# Designing a nanobody against an MmcQ-like protein

The target is an MmcQ-like protein from an unclassified Cellulomonas.

Target sequence: MPGSAGTLSGVLDSVMGVTEDVDPAARRAHLHAVAMGLEWAELTHPFDATTAVYKVAGRMFALVGASAPYRLNVKVDPEDGAALRREFPTLLPGWHMDHRHWLTARLDDDEVPDQLLEELLVDSYRTVHANLSRRTRGLLAAGLWRPEPARVRRPREPRQPGGTTRR

Starting nanobody, numbered sequentially along the chain: QVQLVESGGGLVQAGGTLKLSCAASGSTSNILRMAWYRQAPGKQRELVASILRSGYAIYADSVKGRFTISKDNAENTLYLRMNSLKPEDTAVYYCKAVKAEPDGGEDYWGQGTQVTVSS

All structures and binding effects described here are predicted by computer, and none has been measured in a laboratory.

## Positions 33 and 52 in CDR1 and CDR2

The first trial is R33V, in the nanobody's CDR1, where the arginine rests against the target's Asp77. The substitution is predicted to weaken binding sharply, and the variant has no reliable placement on the target. Valine is short and uncharged, so it probably cannot replace a long, positive side chain beside an acidic residue. The starting sequence remains the working design, the best so far and the basis for the next trial.

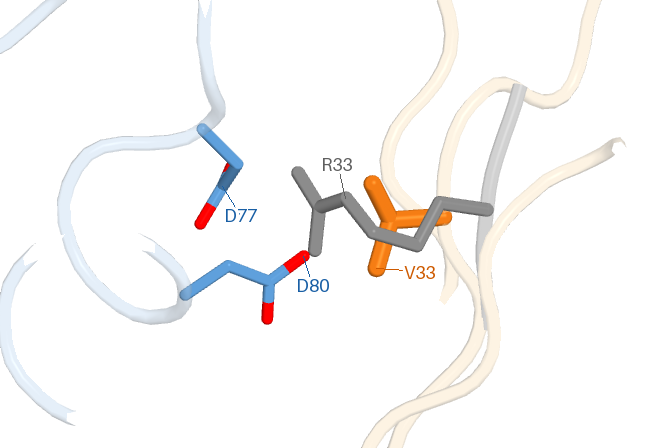
R33V laid onto the earlier design's pose near Asp77 and Asp80, with the old side chain in gray, the new one in orange and target residues in blue. Dashes in these pictures mark polar contacts in a single prediction; the discussion ignores those that don't recur across predictions.

Next comes L52I in CDR2, where leucine only grazes the target's Asp80, Leu120 and Asp123. Predicted binding falls steeply, so leucine stays. The variant cannot be placed with confidence, and such light contacts do little to explain why. Isoleucine branches closer to the backbone, which may matter if this site needs leucine's particular shape.

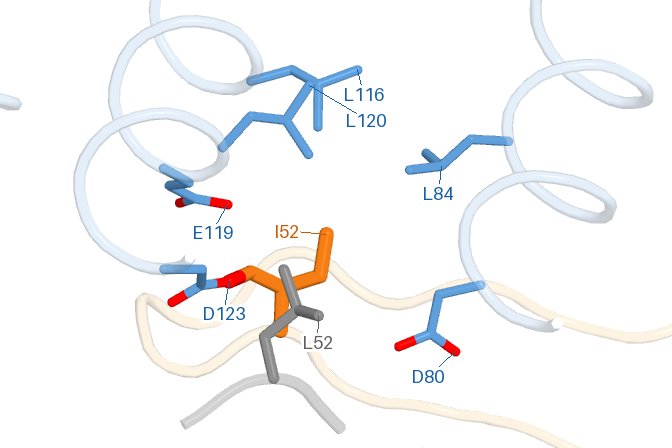
L52I among the target's Asp80, Leu116, Glu119, Leu120 and Asp123.

## The CDR3 loop and position 53

D103S changes a CDR3 aspartate that has no lasting contact with the target. It is predicted to weaken binding and is dropped. The binding arrangement becomes uncertain, with no lost contact to account for it. The aspartate might support the loop's shape or add a general attraction to nearby target arginines.

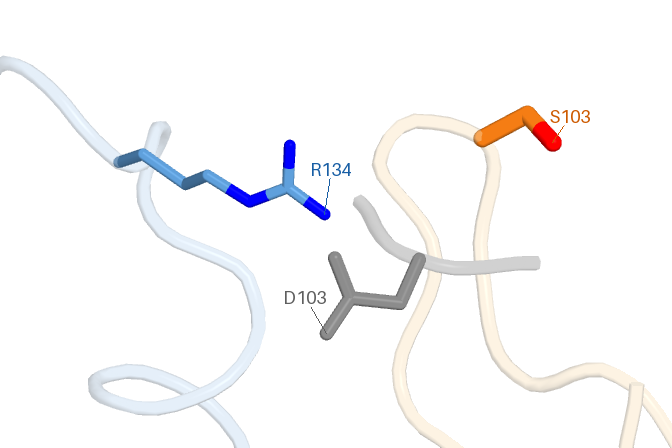
D103S laid onto the earlier design's pose, with the target's Arg134.

R53Y+P102D alters two loops at once. In CDR2, Arg53 lies against the target's Arg126, while Pro102 in CDR3 brushes Asn131, Leu132 and Arg137. The pair is predicted to strengthen binding greatly, and both substitutions enter the working design.

Tyr53 keeps the contact with Arg126 and makes a backbone hydrogen bond to Asp123. Asp102 settles against Arg134 and forms a salt bridge with Arg137. Removing a positive charge from beside Arg126 could help, as could freeing CDR3 from proline's rigid backbone, but this trial cannot divide the credit.

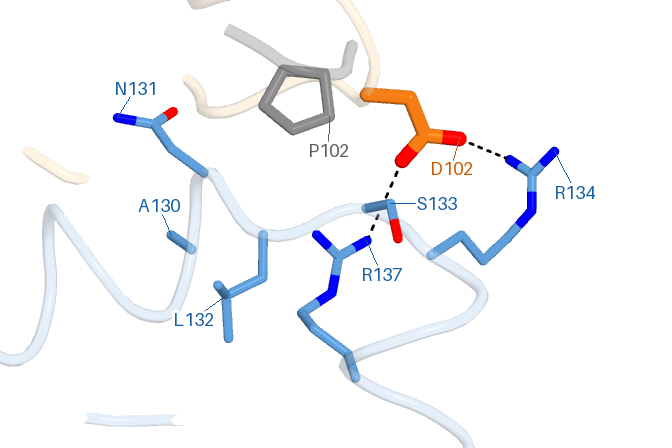
P102D beside the target's stretch from Ala130 to Arg134, and Arg137.

## Where CDR1 and CDR2 meet the target

L32W+R33I+L52F changes three contacting residues. The nanobody's Leu32 sits on Thr127 and Ala130, Arg33 now forms salt bridges with Asp77 and Asp80, and Leu52 leans on Asp123. A large loss of binding is predicted, and none of the three is kept. No dependable pose emerges. The two aromatic rings may crowd the target's helix, and isoleucine cannot make the salt bridges, but their effects are not separable here.

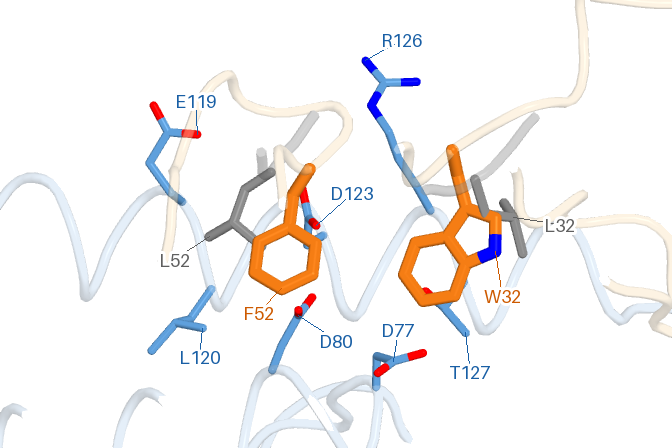
L32W and L52F laid onto the earlier design's pose, with target residues including Asp77, Asp80, Asp123 and Thr127.

The following trial, R33P, replaces only the arginine that bridges to Asp77 and Asp80. This is predicted to weaken binding, so Arg33 stays. Pro33 touches Asp123 and the nanobody shifts. Its Lys96 picks up a salt bridge with Asp77, but the framework loses the hydrogen bond from Tyr37 to Glu79 and the salt bridge from Lys64 to Glu87. As with valine, the likely problem is that an acidic patch has lost a well-placed positive partner.

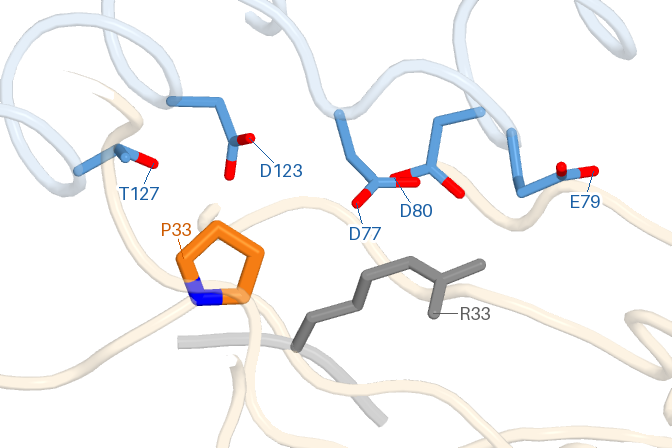
R33P with the target's Asp77, Glu79, Asp80, Asp123 and Thr127.

## Along the helix from Glu119 to Asn131

Y53H swaps the CDR2 tyrosine that lies against the target's Arg126 and makes a backbone hydrogen bond to Asp123. The model predicts stronger binding, and His53 joins the working design. Both contacts survive, and histidine adds a hydrogen bond to Arg126. A compact ring whose nitrogen can accept a hydrogen bond plausibly suits that arginine better than either tyrosine or another arginine.

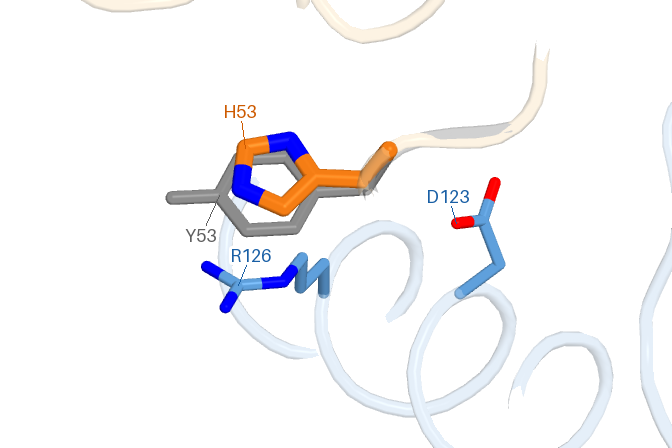
Y53H beside the target's Asp123 and Arg126.

In CDR3, G105V puts a side chain on a glycine that only skims the target's Asn131. It is predicted to strengthen binding and is carried forward. Val105 nestles against Ala130 and Asn131, with a backbone hydrogen bond to the latter. Elsewhere, Arg33 trades its Asp80 salt bridge for one with Asp123 and a hydrogen bond to Thr127. The valine probably covers surface that glycine leaves bare, and it may also steady the loop.

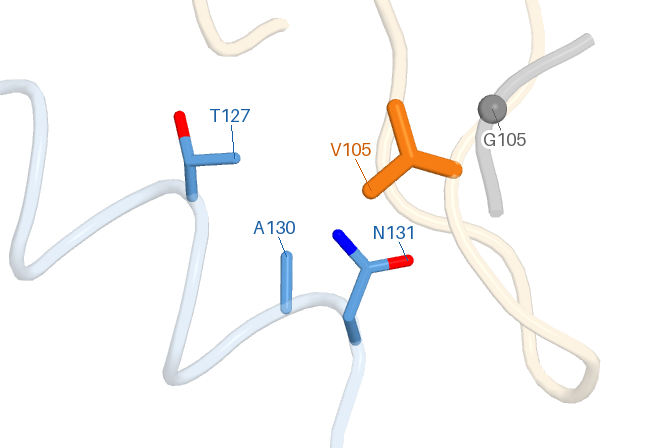
G105V next to the target's Thr127, Ala130 and Asn131.

L52G removes the CDR2 side chain that, in this working design, rests on the target's Glu119. Binding is predicted to be much weaker, and the variant is set aside. It has no trustworthy position on the target. Glycine probably leaves a gap and loosens CDR2, which, together with the isoleucine result, suggests that this site needs a close fit.

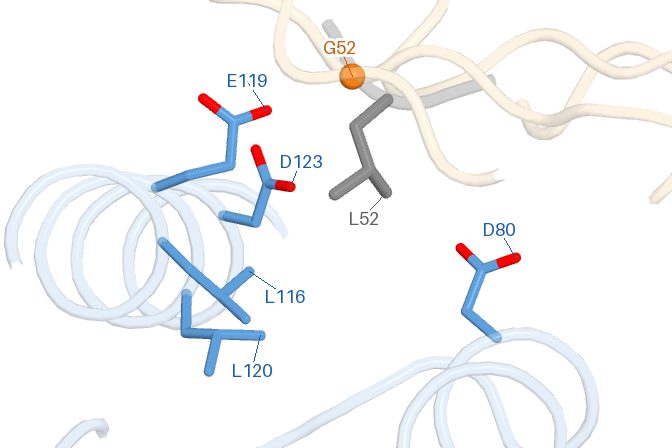
L52G with the target's Asp80, Leu116, Glu119, Leu120 and Asp123.

A100F enlarges a CDR3 alanine that sits against the target's Ala130. The prediction is a large drop in binding, so alanine is retained. Phe100 still touches Ala130 and also reaches Arg137, while Arg33 returns from Asp123 to Asp80 and Lys96 loses a salt bridge with Asp77. These contacts do not clearly explain so large a loss. One possibility is that the ring is too bulky for CDR3 to lie comfortably against the helix.

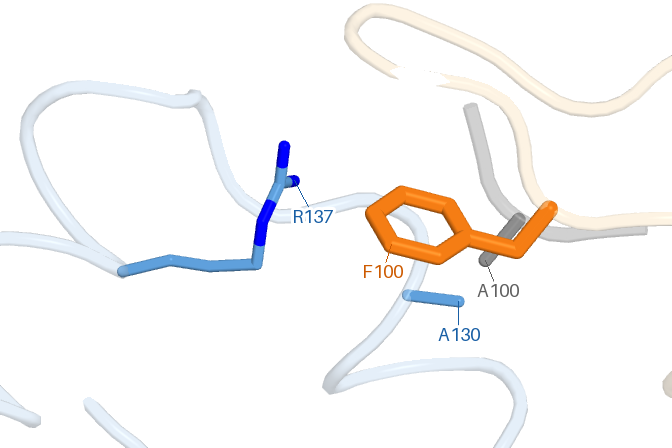
A100F near the target's Ala130 and Arg137.

## CDR2 and the surface around Asp80 and Leu84

I58R replaces a CDR2 isoleucine that covers the target's Asp80 and Leu84. It is predicted to weaken binding severely and is not adopted. The model finds no convincing way to seat this variant. Although there are acidic residues nearby, the position probably needs a compact, hydrophobic partner for Leu84 more than it needs a positive charge.

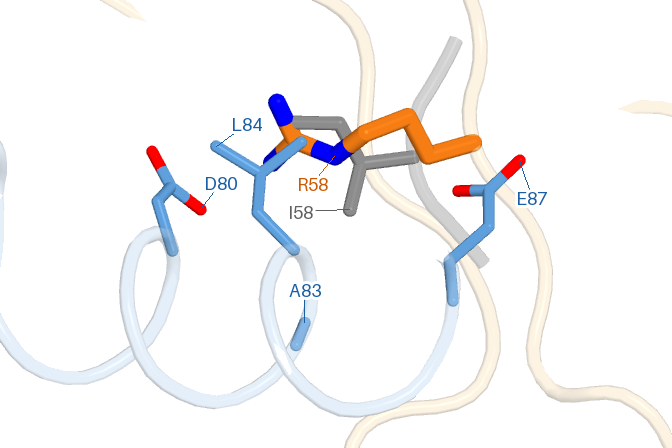
I58R with the target's Asp80, Ala83, Leu84 and Glu87.

S50W+S54G changes two CDR2 serines. Ser50 hydrogen-bonds to the target's Asp80, and Ser54 lies against Glu119 and makes a backbone hydrogen bond to it. Together they are predicted to weaken binding greatly, leaving the working design unchanged.

Trp50 presses against Asp80 and Leu84 without the hydrogen bond, and Gly54 hardly reaches Glu119. The nanobody's Ile58 loses touch with Asp80, and its Asp61 comes close to the like-charged Glu87. The bulky tryptophan may be pushing the interface out of register, though the trial does not isolate it.

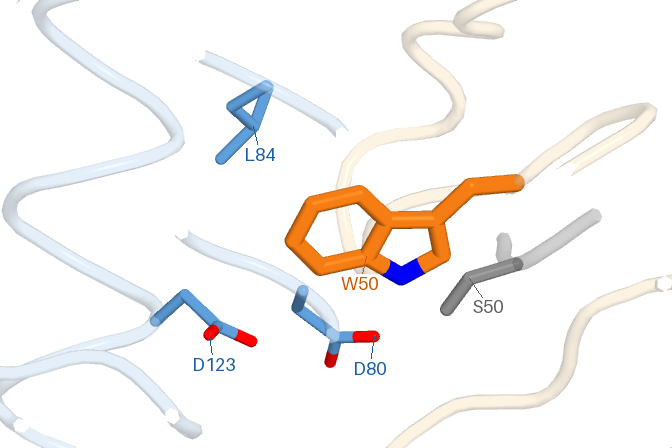
S50W against the target's Asp80, Leu84 and Asp123.

## Loop contacts at Glu119 and Asn131

The next trial is G55L+G104F+V105N. In CDR2, Gly55 is only just in touch with the target's Glu119. In CDR3, Gly104 skims Ala130 and Asn131, while Val105 rests on both and makes a backbone hydrogen bond to Asn131. Weaker binding is predicted, and all three substitutions are discarded.

Leu55 gains no real contact. Phe104 makes a backbone hydrogen bond to Asn131, and Asn105 also hydrogen-bonds to that residue, but valine's nonpolar contact with Ala130 is gone. Losing it could be the cost, as could replacing two flexible glycines.

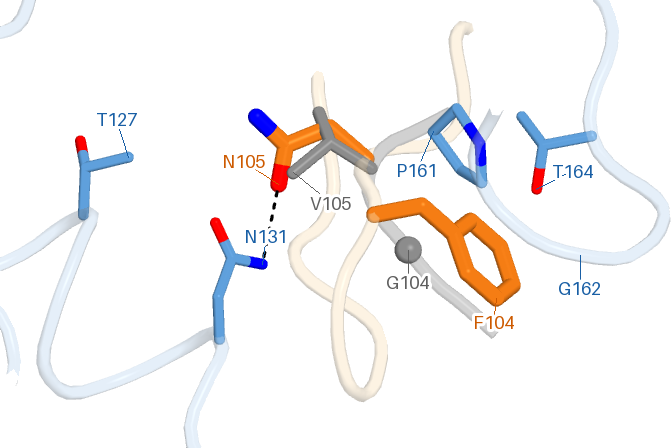
V105N and G104F, with the old binder laid onto the new pose, alongside target residues including Thr127 and Asn131.

G55D changes only the CDR2 glycine at the edge of the target's Glu119. Predicted binding is essentially unchanged, and the working design keeps Gly55. Asp55 remains just as peripheral, which probably explains why a negative charge is tolerated. Arg33 again moves from Asp123 to Asp80, so that switch alone seems to say little about a design's quality.

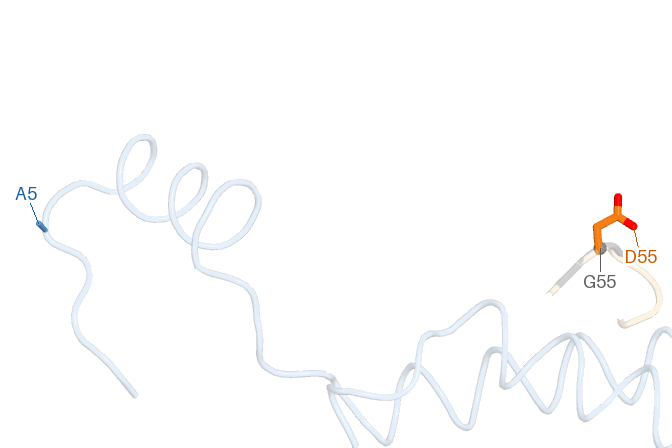
G55D, shown with the target's Ala5.

L52F, this time by itself, enlarges the CDR2 leucine resting on the target's Glu119. It is predicted to weaken binding substantially, and Leu52 stays. Phe52 contacts Glu119, Leu120 and Asp123, but neighboring Ser54 loses its hold on Glu119, including the backbone hydrogen bond. The ring may prop the loop away from the helix. With smaller, larger and differently branched residues all faring badly, leucine's shape appears to be what counts.

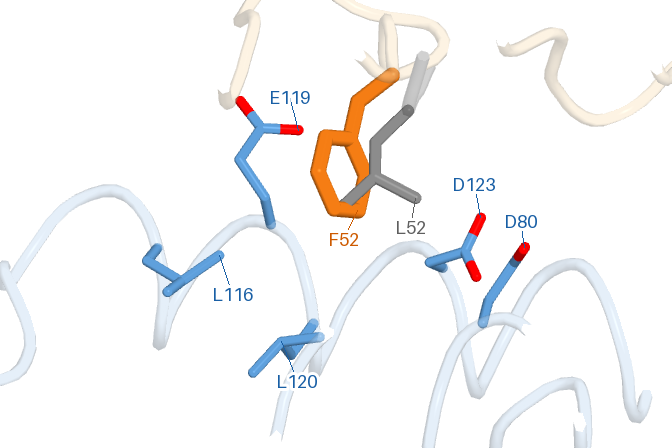
L52F among the target's Asp80, Leu116, Glu119, Leu120 and Asp123.

## The three loops, from Glu119 to Arg137

L32I+S54G+V98T makes one substitution in each CDR. Leu32 lies against the target's Arg126 and Ala130, with a backbone hydrogen bond to Arg126. Ser54 touches Glu119 and makes a backbone hydrogen bond to it, and Val98 has no consistent target contact. The combination is predicted to strengthen binding and becomes the working design.

Ile32 keeps only the Ala130 contact, Gly54 preserves the backbone bond to Glu119, and Thr98 stays clear of the target. Arg33 pairs with Asp80 in place of Asp123, and Tyr37 regains its hydrogen bond to Glu79. The contacts offer no clear explanation, and no single substitution can claim the gain. Since Gly54 is acceptable here, tryptophan becomes the likelier cause of the S50W+S54G loss.

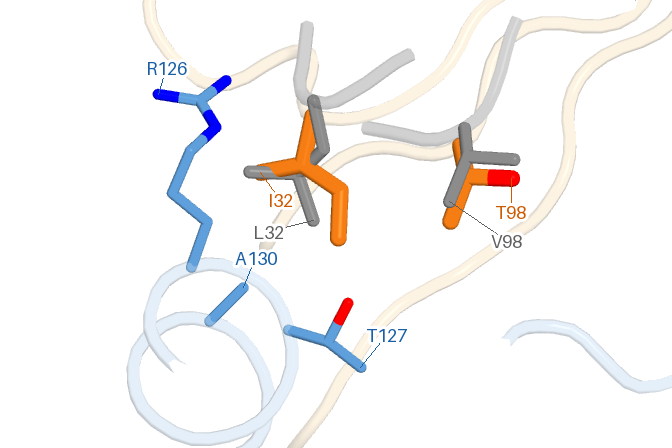
L32I and V98T with the target's Arg126, Thr127 and Ala130.

D102Y replaces the CDR3 aspartate that now lies against the target's Arg134, with both a salt bridge and a backbone-to-backbone hydrogen bond. The model predicts about the same binding, so Asp102 is left in place. Tyr102 rests on Ser133 instead, and the nanobody's Glu101 loses a backbone hydrogen bond to Arg137. The salt bridge therefore looks dispensable, perhaps because an exposed ion pair adds little and the new contacts compensate.

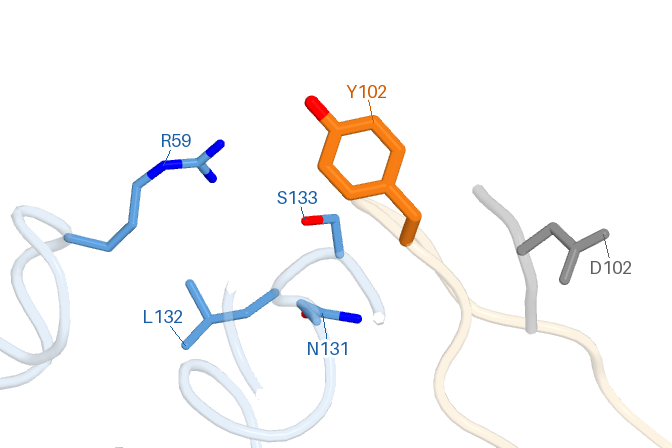
D102Y, with the old binder laid onto the new pose, near the target's Arg59, Asn131, Leu132 and Ser133.

## What this target wants from a binder

The best design carries L32I+R53H+S54G+V98T+P102D+G105V. Its interface is modelled with confidence, and it is predicted to bind far more strongly than the starting nanobody.

Final sequence: QVQLVESGGGLVQAGGTLKLSCAASGSTSNIIRMAWYRQAPGKQRELVASILHGGYAIYADSVKGRFTISKDNAENTLYLRMNSLKPEDTAVYYCKATKAEDDGVEDYWGQGTQVTVSS

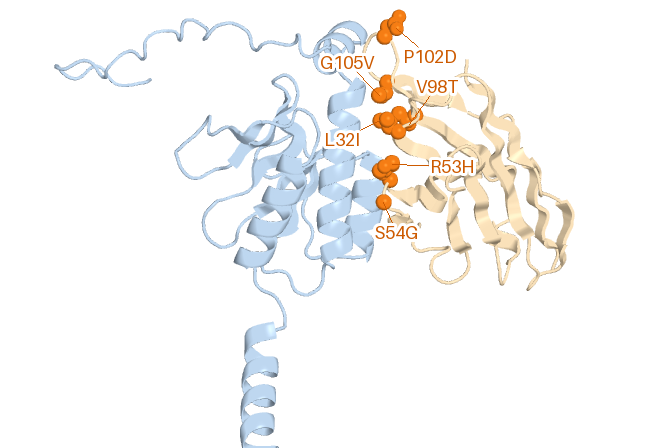
The whole final complex, with the target in pale blue, the binder in pale orange and side chains that differ from the start as orange spheres.

At the target's acidic patch, the predictions favor a long, positive side chain at binder position 33, where arginine pairs with Asp77 and Asp80. Beside it they favor a small, polar Ser50 bonding to Asp80 and a hydrophobic Ile58 over Leu84. The framework adds Tyr37 and Leu47 at Glu79, plus salt bridges from Asp61 to Arg86 and from Lys64 to Glu87, although none of these framework residues was varied.

Along the helix running through Glu119 and Asn131, they favor leucine specifically at 52 and histidine at 53, facing Arg126. Residues 54 to 56 hold Glu119 through backbone hydrogen bonds. Around Ala130, modest nonpolar side chains fare best: Ile32, Ala100 and Val105. Positions 55 and 102 are more forgiving, accepting aspartate and tyrosine respectively.

The predictions argue against removing the charge at 33, reshaping Leu52, putting arginine at 58 or turning Asp103 into serine. They also disfavor large aromatic rings at 52 and 100, and probably at 50, where reaching more of the target comes with weaker predicted binding.